The target was pyridoxamine 5-phosphate oxidase from Acetobacterium.

Target sequence: MNEVISYLNECGVFFISTVDGAKPKVRPFGFVMDYEGKLCICTSNKKPFFSQIKSNPSVEICSSKGAKWMRLQGNAVVCTTPESQAKALAVMPMLSGMYSVGDGSFEIIAIEDGIADFNTMTGEHHQVTL

Starting nanobody, numbered sequentially along the chain: QVQLQESGGGLVQPGGSLRLSCAASGLTVRDYNMGWFRQAPGKEREFVAMISWSGGSTDYADSVKGRFTISRDNGKNTVYLQMDSLKPEDTAVYYCAAALPFSFDVRYPDDIDSWGQGTQVTVSS

All structures here were predicted, and every binding outcome was computed from their interfaces rather than measured.

## Step 1: Y32L and D110F

In the presence of Y32L and D110F, predicted binding appeared greatly diminished. In the starting binder, Tyr32 of CDR1 hydrogen-bonded to the backbone of target Met94 and Gly97 and lay against both of them and Met98. Asp110, in CDR3, rested on target Pro48.

The variant could not be placed reliably on the target. Leucine cannot make tyrosine's side-chain hydrogen bonds, but either mutation could have been responsible. The starting design remained the current lead.

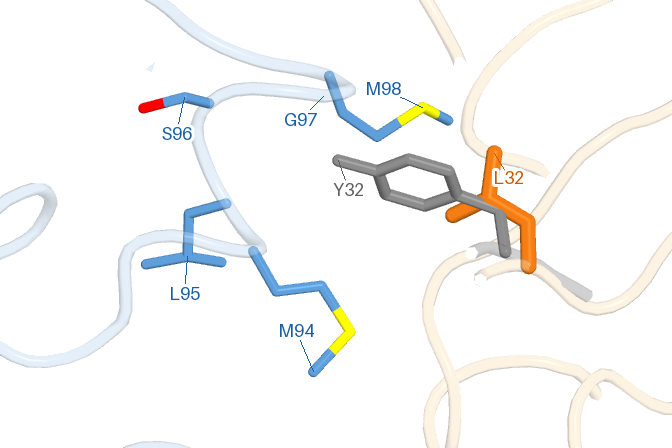
Y32L beside target Met94 to Met98, with the old side chain in gray, the new one in orange and target residues in blue. These views use one predicted model apiece and draw its polar contacts as dashes; the description keeps to bonds found in a majority of the models.

## Step 2: A99I and L100F

The CDR3 pair A99I and L100F was annotated as sharply reducing predicted affinity. Binder Ala99 had only grazed target Met98, while Leu100 had sat against Leu95 and Met98, nonpolar residues on a target helix.

With both side chains enlarged, no dependable binding mode emerged. Crowding or a change in loop shape was plausible, though neither mutation could be singled out. Both were dropped.

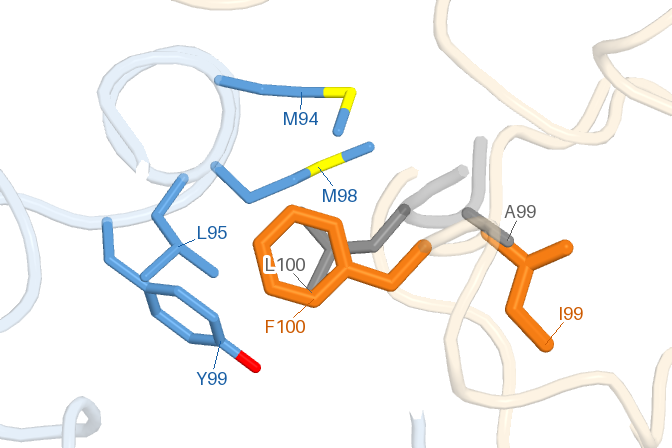
A99I and L100F with target Met94, Leu95, Met98 and Tyr99.

## Step 3: D113Y

The expected effect of D113Y was much weaker binding. Asp113, in the binder's CDR3, had formed a salt bridge with target Lys47, hydrogen-bonded to target Tyr99, and leaned on that tyrosine and the neighbouring Met98.

This mutation alone left the complex without a trustworthy model. Tyrosine removes the negative charge and adds a large ring, so the site probably suited a small acid able to pair with the lysine. Asp113 stayed.

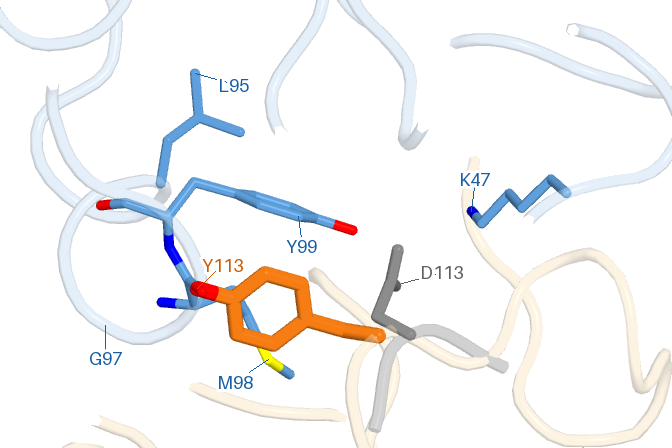
D113Y, with the variant overlaid on the earlier design's pose, near target Lys47, Met98 and Tyr99.

## Step 4: L27N

The verdict on L27N was a gain in predicted binding. In CDR1, Leu27 had touched target Met98, whereas Asn27 lay against target Gly97. The binder's framework residue Gln1 also picked up contacts with target Met98 and Tyr99 and a hydrogen bond to target Asp103, while binder Asp105 lost its contact with target Pro28.

Replacing the leucine may have made room for the binder's N-terminus to settle on the target. The L27N variant became the current lead.

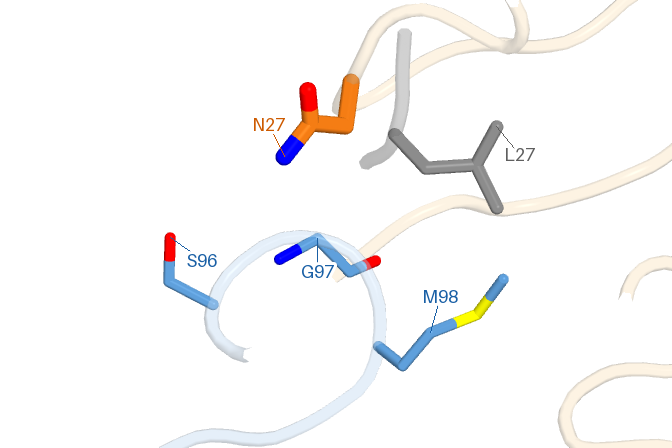
L27N next to target Ser96, Gly97 and Met98.

## Step 5: L100I

With L100I present, modelled binding appeared essentially unaffected. Binder Leu100 had contacted target Met94, Leu95 and Met98. Ile100 kept Met98, gave up the other two and reached target Tyr99.

The two side chains are equally large and both nonpolar, so the different branching seemingly traded one patch of contact for another of similar worth. The current lead kept Leu100.

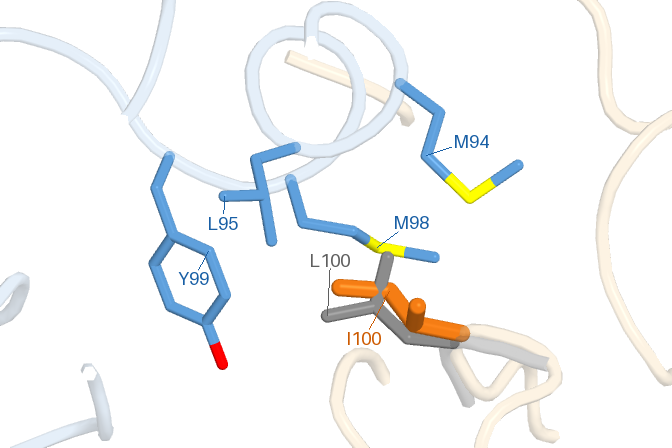
L100I among target Met94, Leu95, Met98 and Tyr99.

## Step 6: I112Q

The computed annotation for I112Q was affinity-reducing. This CDR3 position only brushed target Lys47, both before and after. Elsewhere, binder Asn27 lost its contact with target Gly97, and binder Asp105 regained target Pro28.

The direct contacts did not explain the loss, although a polar residue here may have altered how the loop was supported. The mutation was not kept.

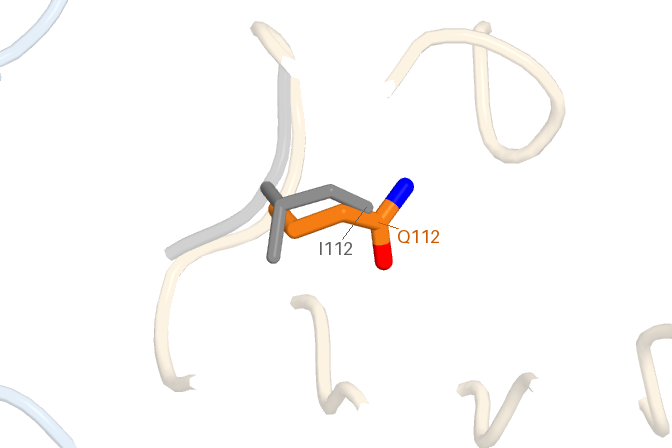
I112Q, with no target residue near enough to be drawn.

## Step 7: N27W, A98Y and D113N

Together, N27W, A98Y and D113N were predicted to make binding far weaker. In the current lead, Asn27 met target Gly97, Ala98 scarcely reached target Met98, and Asp113 paired with target Lys47 while contacting Met98 and Tyr99 nearby.

The variant's placement was uncertain. Asparagine has roughly aspartate's shape without its charge, which fitted a need for the salt bridge, but the two new aromatic rings could also have done the damage. None was carried forward.

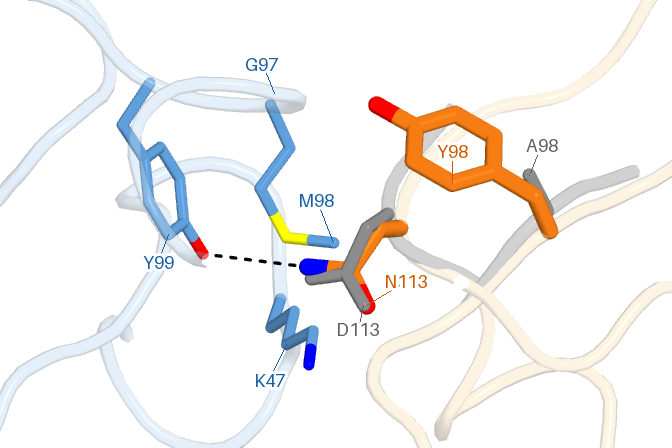
D113N and A98Y with target Lys47, Gly97, Met98 and Tyr99.

## Step 8: D31L, P101Y and D113Q

For D31L, P101Y and D113Q, the computed verdict was a heavy loss. Binder Asp31, in CDR1, had made no lasting contact with the target. Pro101 in CDR3 had rested on target Met94, and Asp113 had held target Lys47.

No convincing complex was obtained. Glutamine cannot form the salt bridge, and replacing a rigid proline may have loosened CDR3, but these effects could not be separated. The current lead was unchanged.

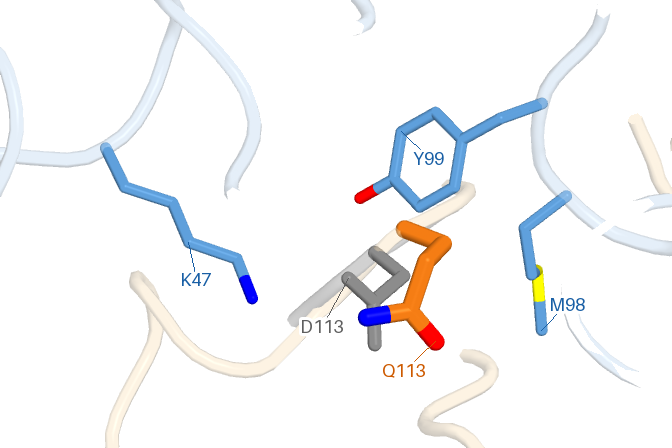
D113Q, with the variant superposed on the earlier design's pose, beside target Lys47, Met98 and Tyr99.

## Step 9: P101W, F102L and I112L

In the presence of P101W, F102L and I112L, predicted binding appeared severely diminished. Binder Phe102 had nestled against target Phe29, Gly30, Met92 and Leu95. Binder Pro101 had touched target Met94, and Ile112 had just skimmed target Lys47.

The variant had no reliable bound position. Leucine may have underfilled the nonpolar patch that the phenyl ring covered, or tryptophan in place of proline may have distorted the loop. All three mutations were discarded.

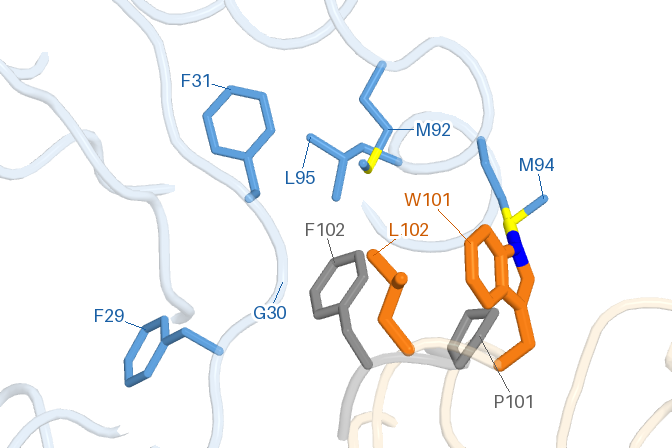
F102L and P101W near target Phe29, Gly30, Met92, Met94 and Leu95.

## Step 10: L100F and F102W

L100F with F102W was annotated as strongly enhancing predicted affinity. Binder Phe100 kept leucine's contacts with target Met94, Leu95 and Met98 and added Tyr99. Binder Trp102 kept target Phe29, Gly30, Met92 and Leu95 and added Val13. Binder Ser114 also came against target Met98, while Asp113 lost its hydrogen bond to target Tyr99.

The larger rings probably covered this hydrophobic surface more fully, though the credit belonged to the pair. The result also cast suspicion on A99I in step 2, where L100F had sat in a different background. This variant became the current lead.

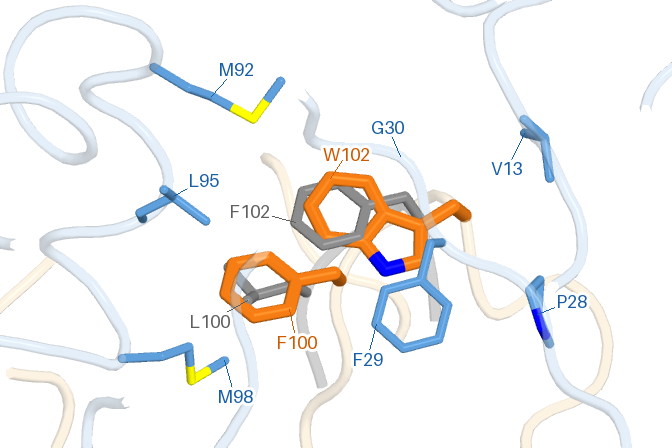
F102W and L100F against target Val13, Phe29, Gly30, Met92, Leu95 and Met98.

## Step 11: F100T and D110N

The expected effect of F100T and D110N was much weaker binding. Binder Phe100 had spanned target Met94, Leu95, Met98 and Tyr99, and binder Asp110 had contacted target Pro48.

The new complex was too uncertain to interpret. Small, polar threonine would probably cover the helix poorly, but a cost from changing Asp110 could not be excluded. Neither mutation was retained.

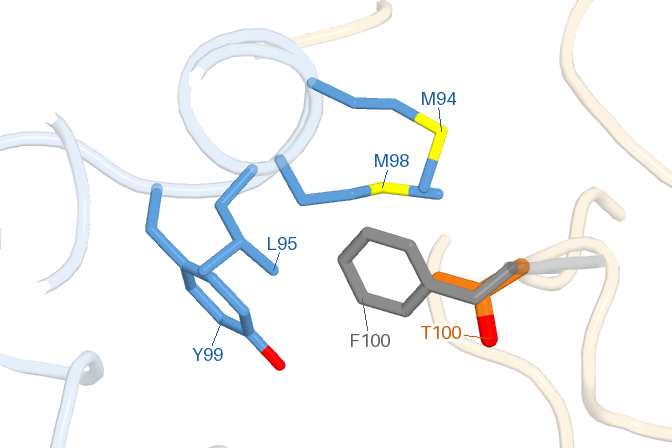
F100T with target Met94, Leu95, Met98 and Tyr99.

## Step 12: V29I

V29I received a neutral verdict for predicted binding. Neither valine nor isoleucine at this CDR1 position touched the target consistently, which fitted a conservative change outside the contact surface. Binder Phe104 lost its contact with target Val13 at no evident cost. The current lead stayed as it was.

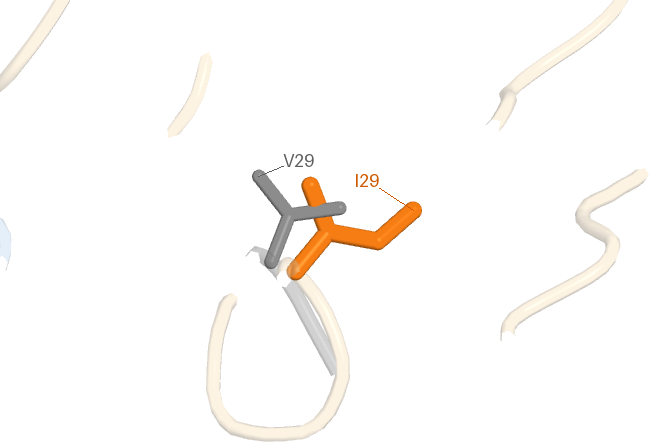
V29I, with no target residue within drawing distance.

## Step 13: F100L, I112S and D113V

With F100L, I112S and D113V present, modelled binding appeared greatly diminished. Binder Leu100 held target Met94, Leu95 and Met98 but no longer reached Tyr99. Val113 made no stable contact, forfeiting the salt bridge to target Lys47 and the packing against Met98. Binder Ser112 grazed target Lys47, as isoleucine had, and also Met98 and Tyr99.

The binder's N-terminal contacts shifted too. Gln1 exchanged target Tyr99 and Asp103 for a backbone hydrogen bond with Ser96, and Val2 moved from target Met98 to Gly97. Binder Asn27 also gained a hydrogen bond to target Ser96. These additions apparently could not offset the combined losses, and the variant was set aside.

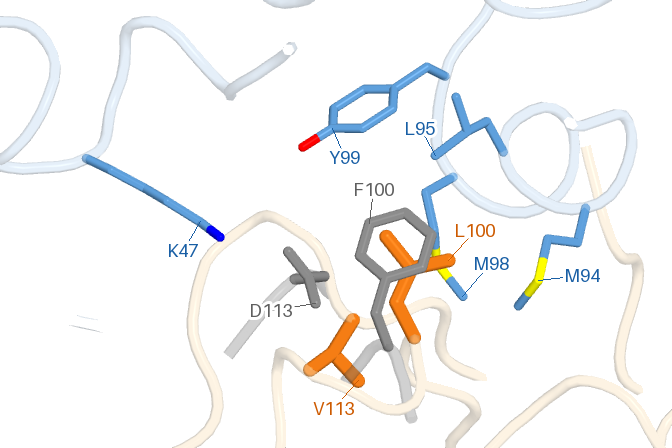
F100L and D113V with target Lys47, Met94, Leu95, Met98 and Tyr99.

## Step 14: V29I, V106L and I112V

The computed annotation for V29I, V106L and I112V was affinity-enhancing. Binder positions 29, in CDR1, and 106, in CDR3, had no persistent target contact before or after. Val112, like Ile112, only brushed target Lys47.

The contacts left the gain unexplained. Since V29I alone had been neutral, the CDR3 mutations or the combination may have subtly adjusted the binder's own packing. All three entered the current lead.

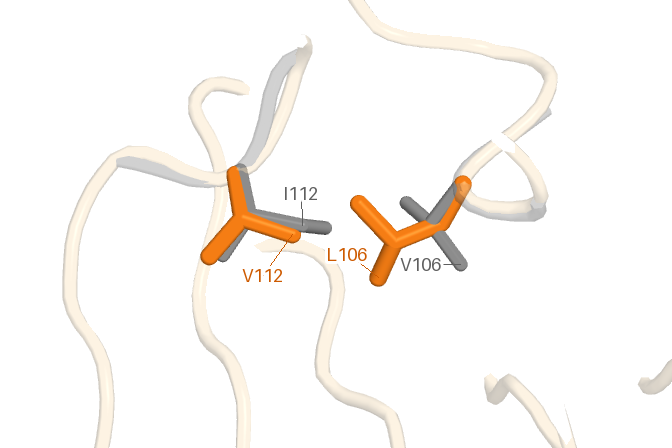
I112V and V106L, with no target residue close enough to show.

## Step 15: S103A

S103A was predicted to make binding neither appreciably stronger nor weaker. Serine and alanine at this CDR3 position both made only glancing contact with target Pro28, suggesting that the hydroxyl contributed little. The current lead kept Ser103.

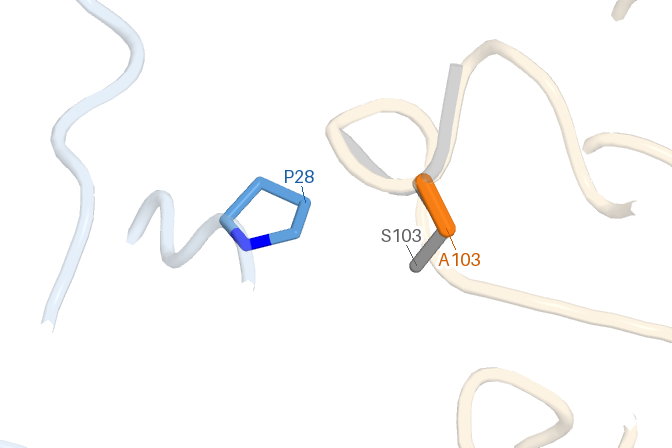
S103A beside target Pro28.

## Step 16: Y32F

For Y32F, the predicted verdict was neutral. Binder Tyr32 had hydrogen-bonded to the backbone of target Met94 and rested on Met98. Phe32 lost that bond but lay against target Met94, Gly97 and Met98.

Broader ring contact may have made up for the missing hydroxyl, so the hydrogen bond seemed dispensable in this background. The mutation was not adopted.

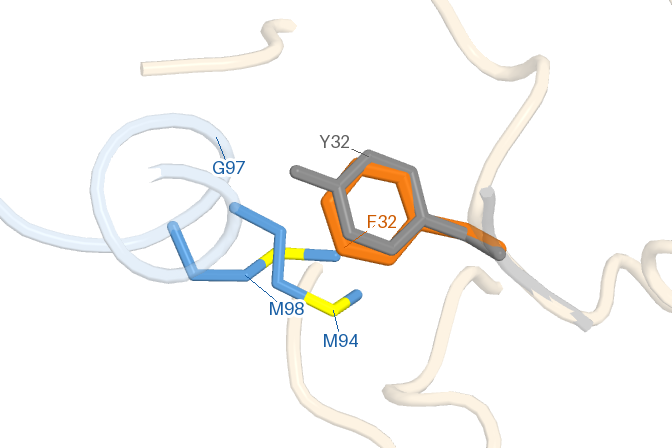
Y32F with target Met94, Gly97 and Met98.

## Step 17: Y32F, A98V and A99V

In the presence of Y32F, A98V and A99V, predicted binding appeared diminished. Binder Phe32 made the same exchange of contacts as in step 16. Binder Val98 pressed on target Met98, which alanine had merely grazed, but Val99 lost alanine's faint contact with that methionine, and binder Ser114 came away from it too.

Because Y32F alone was neutral, the valines were the likelier cause, perhaps because their branched side chains disturbed the base of CDR3. The current lead was retained.

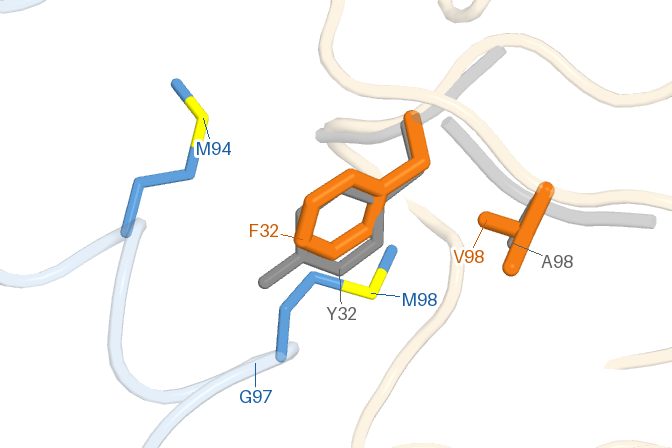
Y32F and A98V near target Met94, Gly97 and Met98.

## The final design and what the target favored

The best design was the one from step 14, carrying L27N, V29I, L100F, F102W, V106L and I112V. Its predicted binding was far better than that of the starting nanobody, and its interface was modelled with confidence.

Final sequence: QVQLQESGGGLVQPGGSLRLSCAASGNTIRDYNMGWFRQAPGKEREFVAMISWSGGSTDYADSVKGRFTISRDNGKNTVYLQMDSLKPEDTAVYYCAAAFPWSFDLRYPDDVDSWGQGTQVTVSS

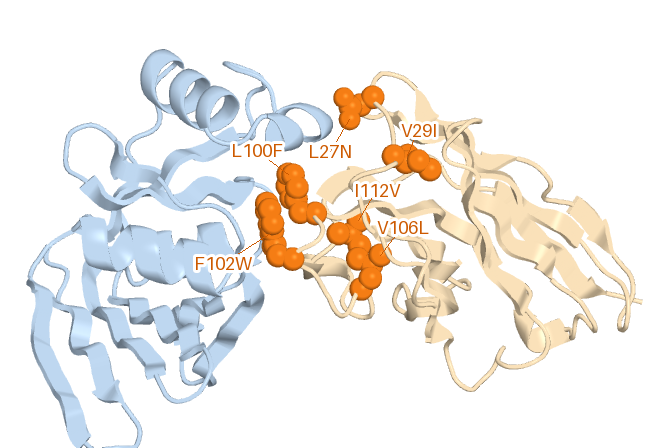
The whole final complex, with the target in pale blue, the binder in pale orange and side chains that differ from the start as orange spheres.

The predictions favored large aromatic side chains in CDR3 over the target's hydrophobic surface. Binder Phe100 covered target Met94, Leu95, Met98 and Tyr99, and Trp102, introduced with it, covered target Val13, Phe29, Gly30, Met92 and Leu95. They also favored aspartate at binder position 113, opposite target Lys47. Every variant that replaced it fared far worse, although only D113Y tested that position alone.

Around this core, the models preferred asparagine to leucine at binder position 27, with Gln1 and Val2 engaging the target near Met98, and accepted either tyrosine or phenylalanine at 32. Binder Pro101 and Asp110, on target Met94 and Pro48, were changed only in losing combinations, so keeping them was the cautious choice. Conservative nonpolar mutations at 29, 106 and 112 helped as a group.

The predictions argued against removing the charge at binder position 113 and against glutamine at 112. More tentatively, since the evidence came from combined mutations, they also disfavored shrinking the aromatic residues at 100 and 102 or enlarging the alanines at 98 and 99.